Q: What surface does this nanobody cover on its target, an immunoglobulin-like domain-containing protein from Erysipelotrichales?

The target sequence is: MIKKKIKLIFLLLFLTLSGCYSFPKNNDNPLGLELTLSDITPTQLVLTCKQSHTNFSNEVTTDLHYWIQKYEDNKWKDLEYITQVFFDETVEYSIPKNGEYYWTLVWSGIYGDLTVGTYRVKKIFKYKDKEYEYYAKFKIE

The starting nanobody is: DVQLVESGGGLVQPGGSLRLSCAASESILKYEPMAWYRQGPGEQRELVAVIINPGDIHYADSVKGRFTISRDNAKNMVYLLMSNLRPEDTAVYYCNRGGVGPWGQGTQVTVSS

Folding the sequences together gives this model.
Amino acid sequence: MIKKKIKLIFLLLFLTLSGCYSFPKNNDNPLGLELTLSDITPTQLVLTCKQSHTNFSNEVTTDLHYWIQKYEDNKWKDLEYITQVFFDETVEYSIPKNGEYYWTLVWSGIYGDLTVGTYRVKKIFKYKDKEYEYYAKFKIE
Amino acid sequence: DVQLVESGGGLVQPGGSLRLSCAASESILKYEPMAWYRQGPGEQRELVAVIINPGDIHYADSVKGRFTISRDNAKNMVYLLMSNLRPEDTAVYYCNRGGVGPWGQGTQVTVSS
């Protein structure tokens, strides 16, 4: 279902055919966002997103979808779900200009407890019909 | 395992009100998004409302001004107060953490004369 929707949007919008549709955006911070992580446990954390650039209106948005990846074998791998998972992408949250947004990510019901290792949270932000990937690293020790 | 148990549904006439409750088996955390979804007959599940502590709230356009989501962290409860109900609000209503599965059985709301 999701793949068919993406395929249709891709063909109809032409944005992915002609644009700079690339992942990830290494070494750039085009939206002026700072992602920080706190209160880290094997089951949850608090993600803070701060926007420090004043040139963007409240048009930088995201949704509830996030990904957790583990660093293994010199690459980042998506964690396996332990149950069926739906991420709702219908509500978009505007990141306040010169402000902060907070989410407690609780993943024990979808990934289980994280084992010892190096991880990152991935979030996608949107601005002017473009998507931007942001990452924040953490460790479970 | 986090379990969420919905209750408070029922049969109500148009213009009526209902209060749905969602009991969580574990503590509801600060900044943890809590949401209500609904699924009508033959329809896909859709977002109704989401609340992020401290009090950041979003509603679907179809319910804005009529429904109120709230949370009581001391009781591990999330509520949906539904007012001025319409036949198109007929659905099974589900409570959810962070917009992610798994889903409970939900609570049926039927708005009919």

A: It covers a strand around target Y101 to V106, and loops carrying target L64, F86, F87 and D88. CDR1 lies along the strand, while CDR3 pairs its backbone with the target's F86 loop. Numbering is sequential along each chain, without an antibody scheme. All the complexes are computer models, and all outcomes are predicted from them rather than measured. Each candidate is compared with the parent sequence, meaning the best design so far.

Q: What do L29I and Y31H do in CDR1?

A: This candidate is expected to be a weaker binder. In the parent sequence, L29 rests against target Q44 and T104, while Y31 contacts target Y102, W103 and T104 and pairs its backbone with that threonine. The candidate cannot be placed reliably, so its contacts are unknown.

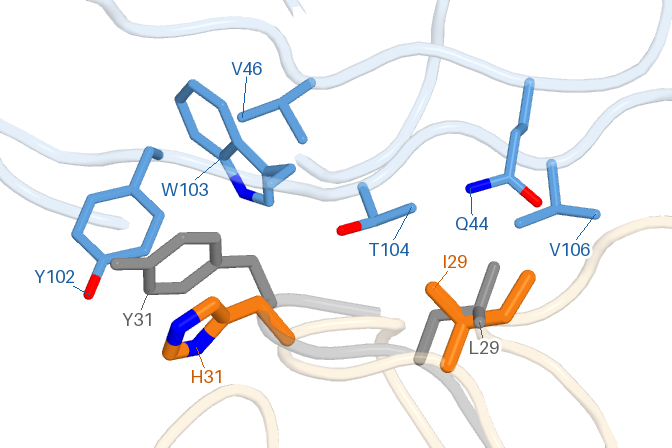
L29I and Y31H near target Q44 and Y102 to T104, with old side chains gray, new ones orange and target residues blue. Each close-up shows one of several predicted models, with close polar atoms joined by dashes; only those that persist from model to model count as bonds in the text.

Q: And Y31M with G98H?

A: A much weaker binder is expected. Methionine removes the ring lying against the target strand, and histidine adds bulk in CDR3 where glycine only grazes target L64. No dependable pose emerges, and either mutation could be responsible.

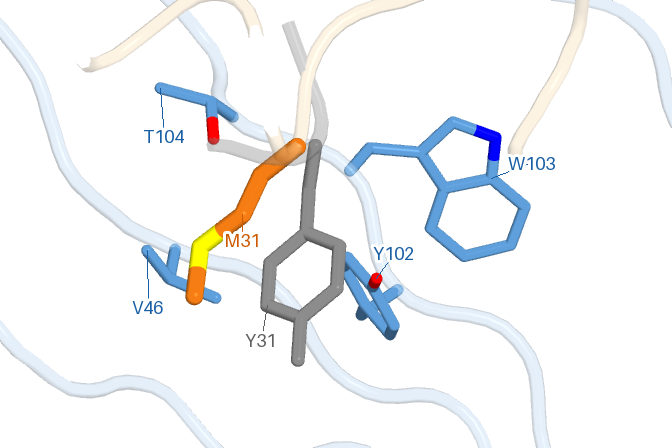
Y31M beside target V46, Y102, W103 and T104.

Q: How about L29T and K30E?

A: The pair is expected to give a weaker binder. Threonine offers less hydrophobic surface than leucine, and glutamate reverses the charge of K30, whose backbone hydrogen-bonds to target T104. The candidate's placement is too uncertain to show what matters.

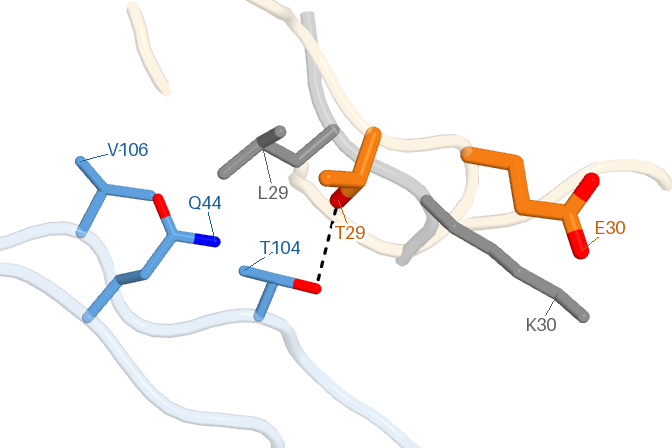
L29T and K30E with target Q44, T104 and V106.

Q: What comes of G55N, G98Q and P102G together?

A: This is expected to be a stronger binder, and it becomes the parent sequence. Q98 lies against target L64 and D88 and hydrogen-bonds to the D88 backbone, plausibly filling space that glycine leaves empty. N55 makes no consistent contact, and G102, like the proline, only brushes the target. The backbones of binder G99 and G101 now pair with target F86 and Q84 respectively, although V100 loses contact with target F87 and I110. No single mutation can take the credit.

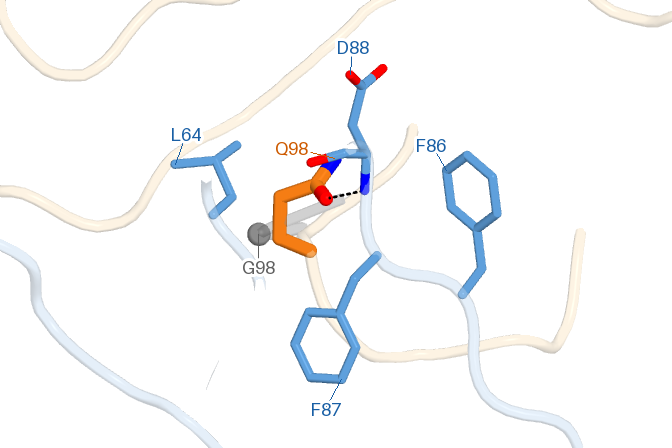
G98Q among target L64, F86, F87 and D88.

Q: What about L29S, K30R and Q98G?

A: That candidate is expected to be a weaker binder. S29 hydrogen-bonds to target Q44, but R30 loses the bond to target T104, and G98 scarcely reaches target L64 and D88. Both newly gained CDR3 backbone pairings disappear as well. These losses seem to outweigh added packing against target Y102, V106 and I110.

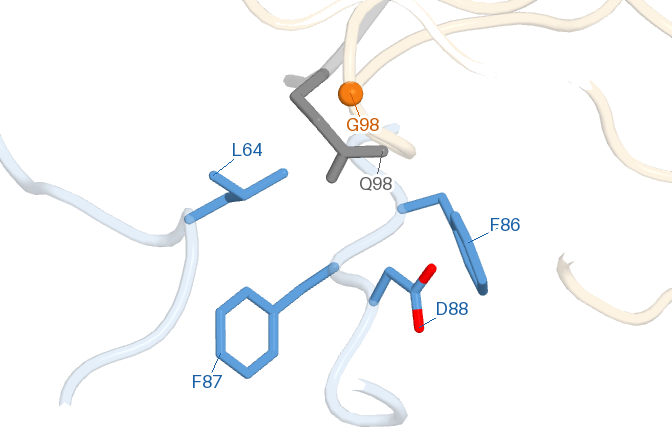
Q98G beside target L64, F86, F87 and D88.

Q: How do Y31F and G102P fare?

A: They are expected to make a much weaker binder, with no reliable pose. Phenylalanine keeps the ring of Y31 but drops its hydroxyl, while proline restricts the backbone just after the paired stretch of CDR3. Either could matter, and their effects cannot be separated.

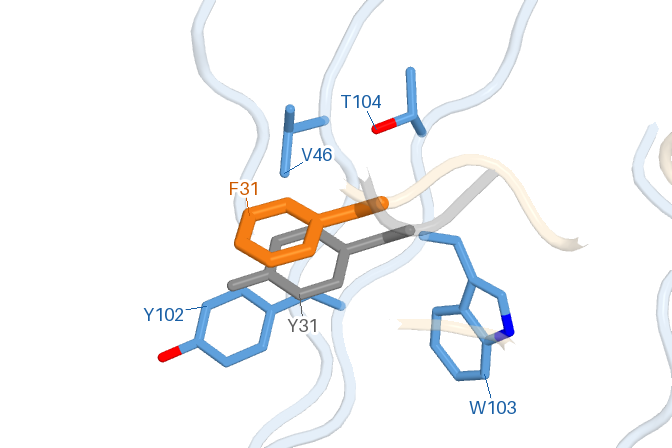
Y31F near target V46, Y102, W103 and T104.

Q: And G101N by itself?

A: The expectation is a weaker binder. G101 shares a backbone hydrogen bond with target Q84, whereas N101 hardly touches that residue. Asparagine apparently gives up the bond without supplying useful packing.

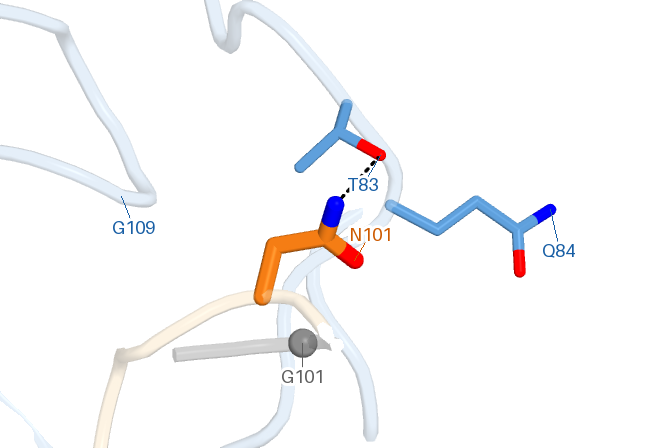
G101N near target T83, Q84 and G109, with the old binder laid onto the new pose.

Q: What does G99W do?

A: It is expected to produce a much weaker binder. G99 pairs its backbone with target F86, and the tryptophan version has no trustworthy placement. Such pairing brings two chains close, so there is probably little room for a side chain.

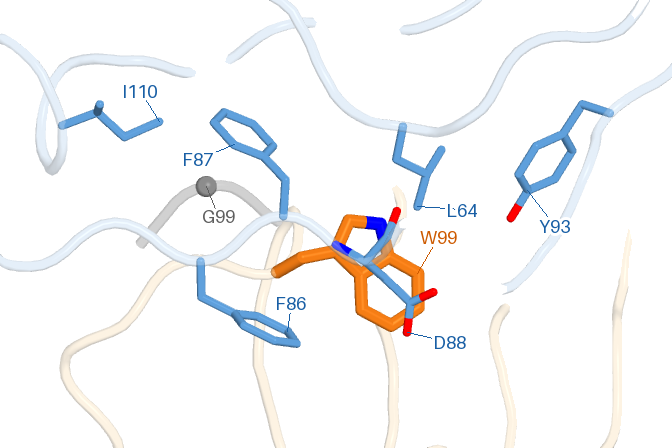
G99W, overlaid on the earlier pose, among target L64, F86, F87, D88, Y93 and I110.

Q: What happens with E32D, I52Y and Q98E?

A: This too is expected to be a much weaker binder, and its pose is unresolved. The mutations shorten the side chain touching target V106, enlarge the CDR2 residue against target Y93 and Y101, and put an acid where Q98 meets target D88. Repulsion between the acids is plausible, but is not isolated here.

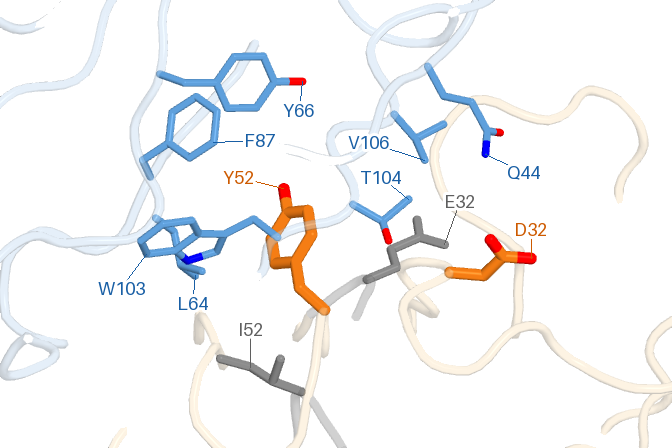
I52Y and E32D, with target L64, Y66, F87, W103 and V106 among the residues drawn.

Q: And Y31S, I52M and G101V?

A: Together they are expected to yield a much weaker binder. Serine removes the ring against target Y102 and W103, methionine replaces a compact branched contact, and valine adds branching where the backbone meets target Q84. Without a credible pose, the cause remains open.

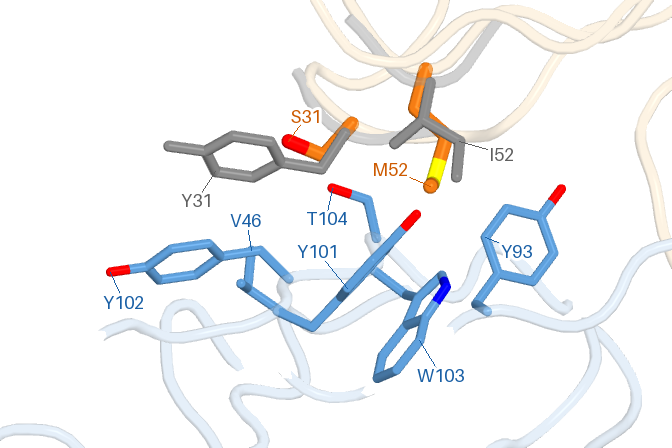
I52M and Y31S, overlaid on the earlier pose, with target V46, Y93 and Y101 to T104.

Q: How does G99D fare?

A: Again a much weaker binder is expected, and no pose is dependable. Aspartate might be repelled by target D88, but tryptophan's similar result suggests a shared cause: pairing with target F86 may need glycine's small size or backbone freedom.

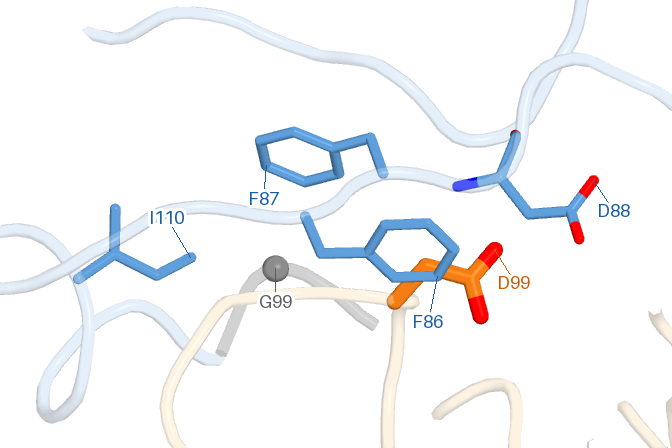
G99D, overlaid on the earlier pose, near target F86, F87, D88 and I110.

Q: What about Y31H with G99I?

A: The candidate is expected to be a much weaker binder. Both mutated residues pair with the target backbone in the parent sequence, at target T104 and F86, and the new contacts cannot be determined. The result fits a need for glycine at 99, though Y31H may contribute.

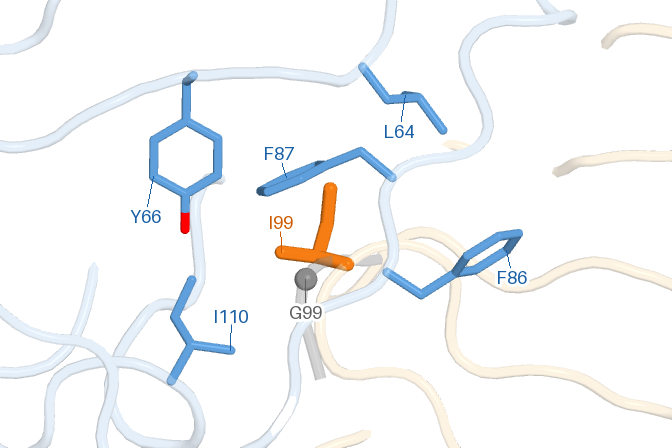
G99I with target L64, Y66, F86, F87 and I110.

Q: What follows from L29I, K30P and D56S?

A: It is expected to be about as strong a binder as the parent sequence, which stays in place. I29 keeps target Q44 and T104 and adds V106. P30 retains the backbone bond to target T104, and S56, like aspartate, touches and hydrogen-bonds to target Y101. Preserving these contacts probably explains the tolerance.

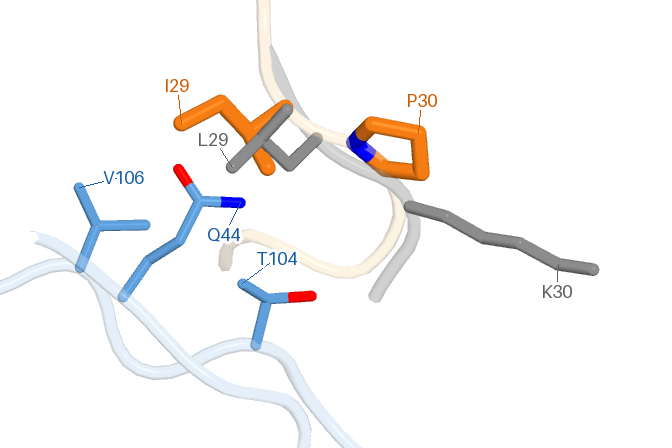
L29I and K30P beside target Q44, T104 and V106.

Q: And N53S with G101Y?

A: A stronger binder is expected, so both mutations enter the parent sequence. Binder Y101 keeps the backbone bond to target Q84 and adds packing against target Q84, V85 and F86. Position 53 has no lasting contact before or after. A broad ring suits this partly hydrophobic patch, which may explain the contrast with asparagine at 101, although N53S could also contribute.

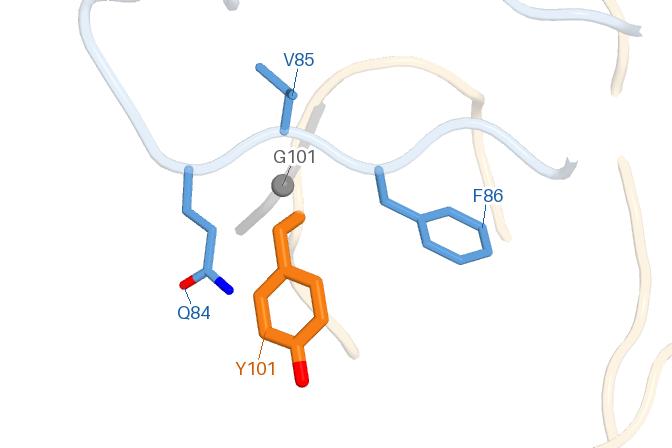
G101Y beside target Q84, V85 and F86.

Q: What does Y31T do alone?

A: It is expected to make a much weaker binder, one that cannot be positioned with confidence. Here the loss belongs to position 31. Threonine probably cannot replace tyrosine's broad contact across target Y102, W103 and T104.

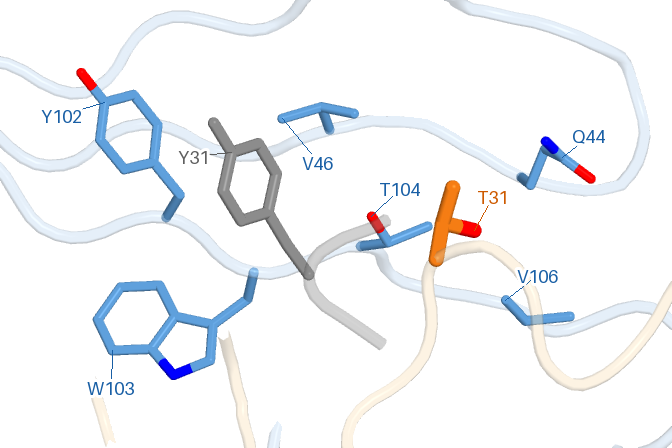
Y31T, overlaid on the earlier pose, near target V46, Y102, W103 and T104.

Q: And L29G?

A: This candidate is expected to be a stronger binder and becomes the parent sequence. Glycine gives up most of leucine's contact with target Q44 and T104, but binder Y31 gains another hydrogen bond from its backbone to T104. A more flexible CDR1 may settle better against the strand.

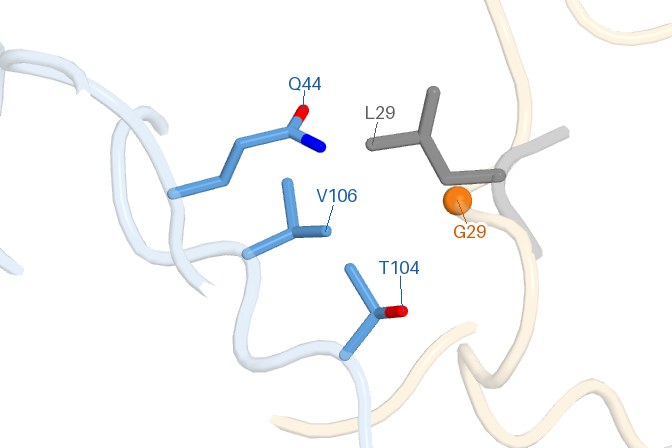
L29G near target Q44, T104 and V106.

Q: How do N96I and Q98N fare?

A: They are expected to give a stronger binder, and both are kept. I96 touches target F86 as asparagine does, but its hydrophobic side chain may suit the ring better. N98 still lies against target L64 and F87, as Q98 does in the parent sequence, while its hydrogen bond moves from the backbone of target D88 to that of L64. Binder K30 loses its bond to target T104, and I52 its contact with target Y101, so the contacts explain the gain only partly.

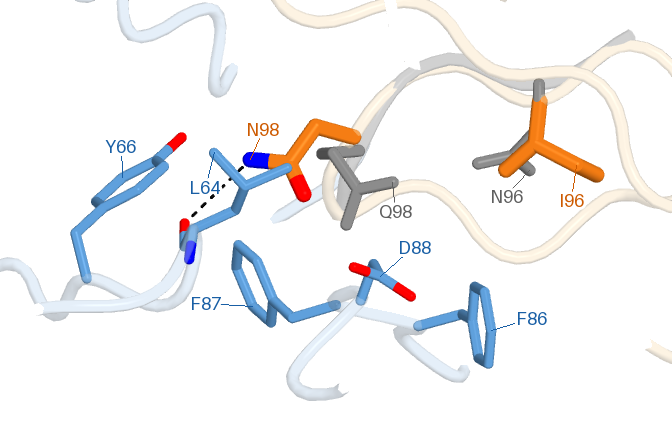
Q98N and N96I among target L64, Y66, F86, F87 and D88.

Q: Which design comes out best overall?

A: That last candidate, which is expected to be a much stronger binder than the starting nanobody and has a confidently predicted interface. It carries L29G, N53S, G55N, N96I, G98N, G101Y and P102G.

Its sequence is: DVQLVESGGGLVQPGGSLRLSCAASESIGKYEPMAWYRQGPGEQRELVAVIISPNDIHYADSVKGRFTISRDNAKNMVYLLMSNLRPEDTAVYYCIRNGVYGWGQGTQVTVSS

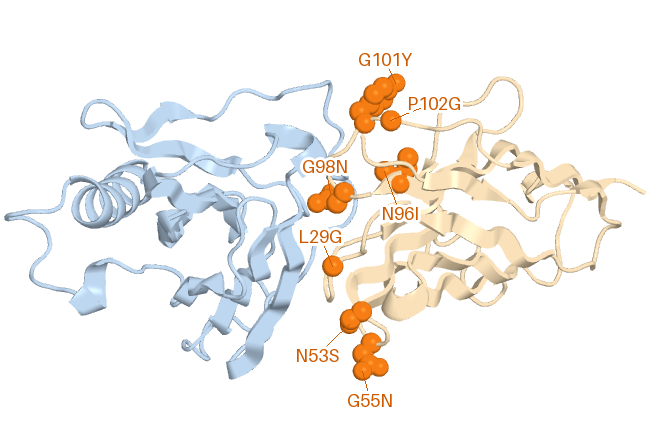
The whole final complex, with the target pale blue, the binder pale orange and side chains that differ from the start as orange spheres.

Q: What does this target want from a binder?

A: The predictions favor backbone pairing at two sites, with side chains packed around it. In CDR1, that means tyrosine at 31 against target Y102 to T104, helped by glycine at 29. In CDR3, it means glycine at 99 pairing with target F86, and tyrosine at 101 pairing with target Q84.

Target F86 is surrounded by binder Y37, I96, Y101 and W103, suggesting a preference for aromatic and hydrophobic partners. Position 98 appears to suit a neutral amide that reaches the target backbone, though the gains at 96, 98 and 101 all come in combinations. Supporting hydrogen bonds link binder Y37 to target D88 and binder D56 to target Y101.

The predictions argue most clearly against replacing Y31, adding a side chain at 99 or placing asparagine at 101. An acid at 98 and proline at 102 are also suspect, on less direct evidence.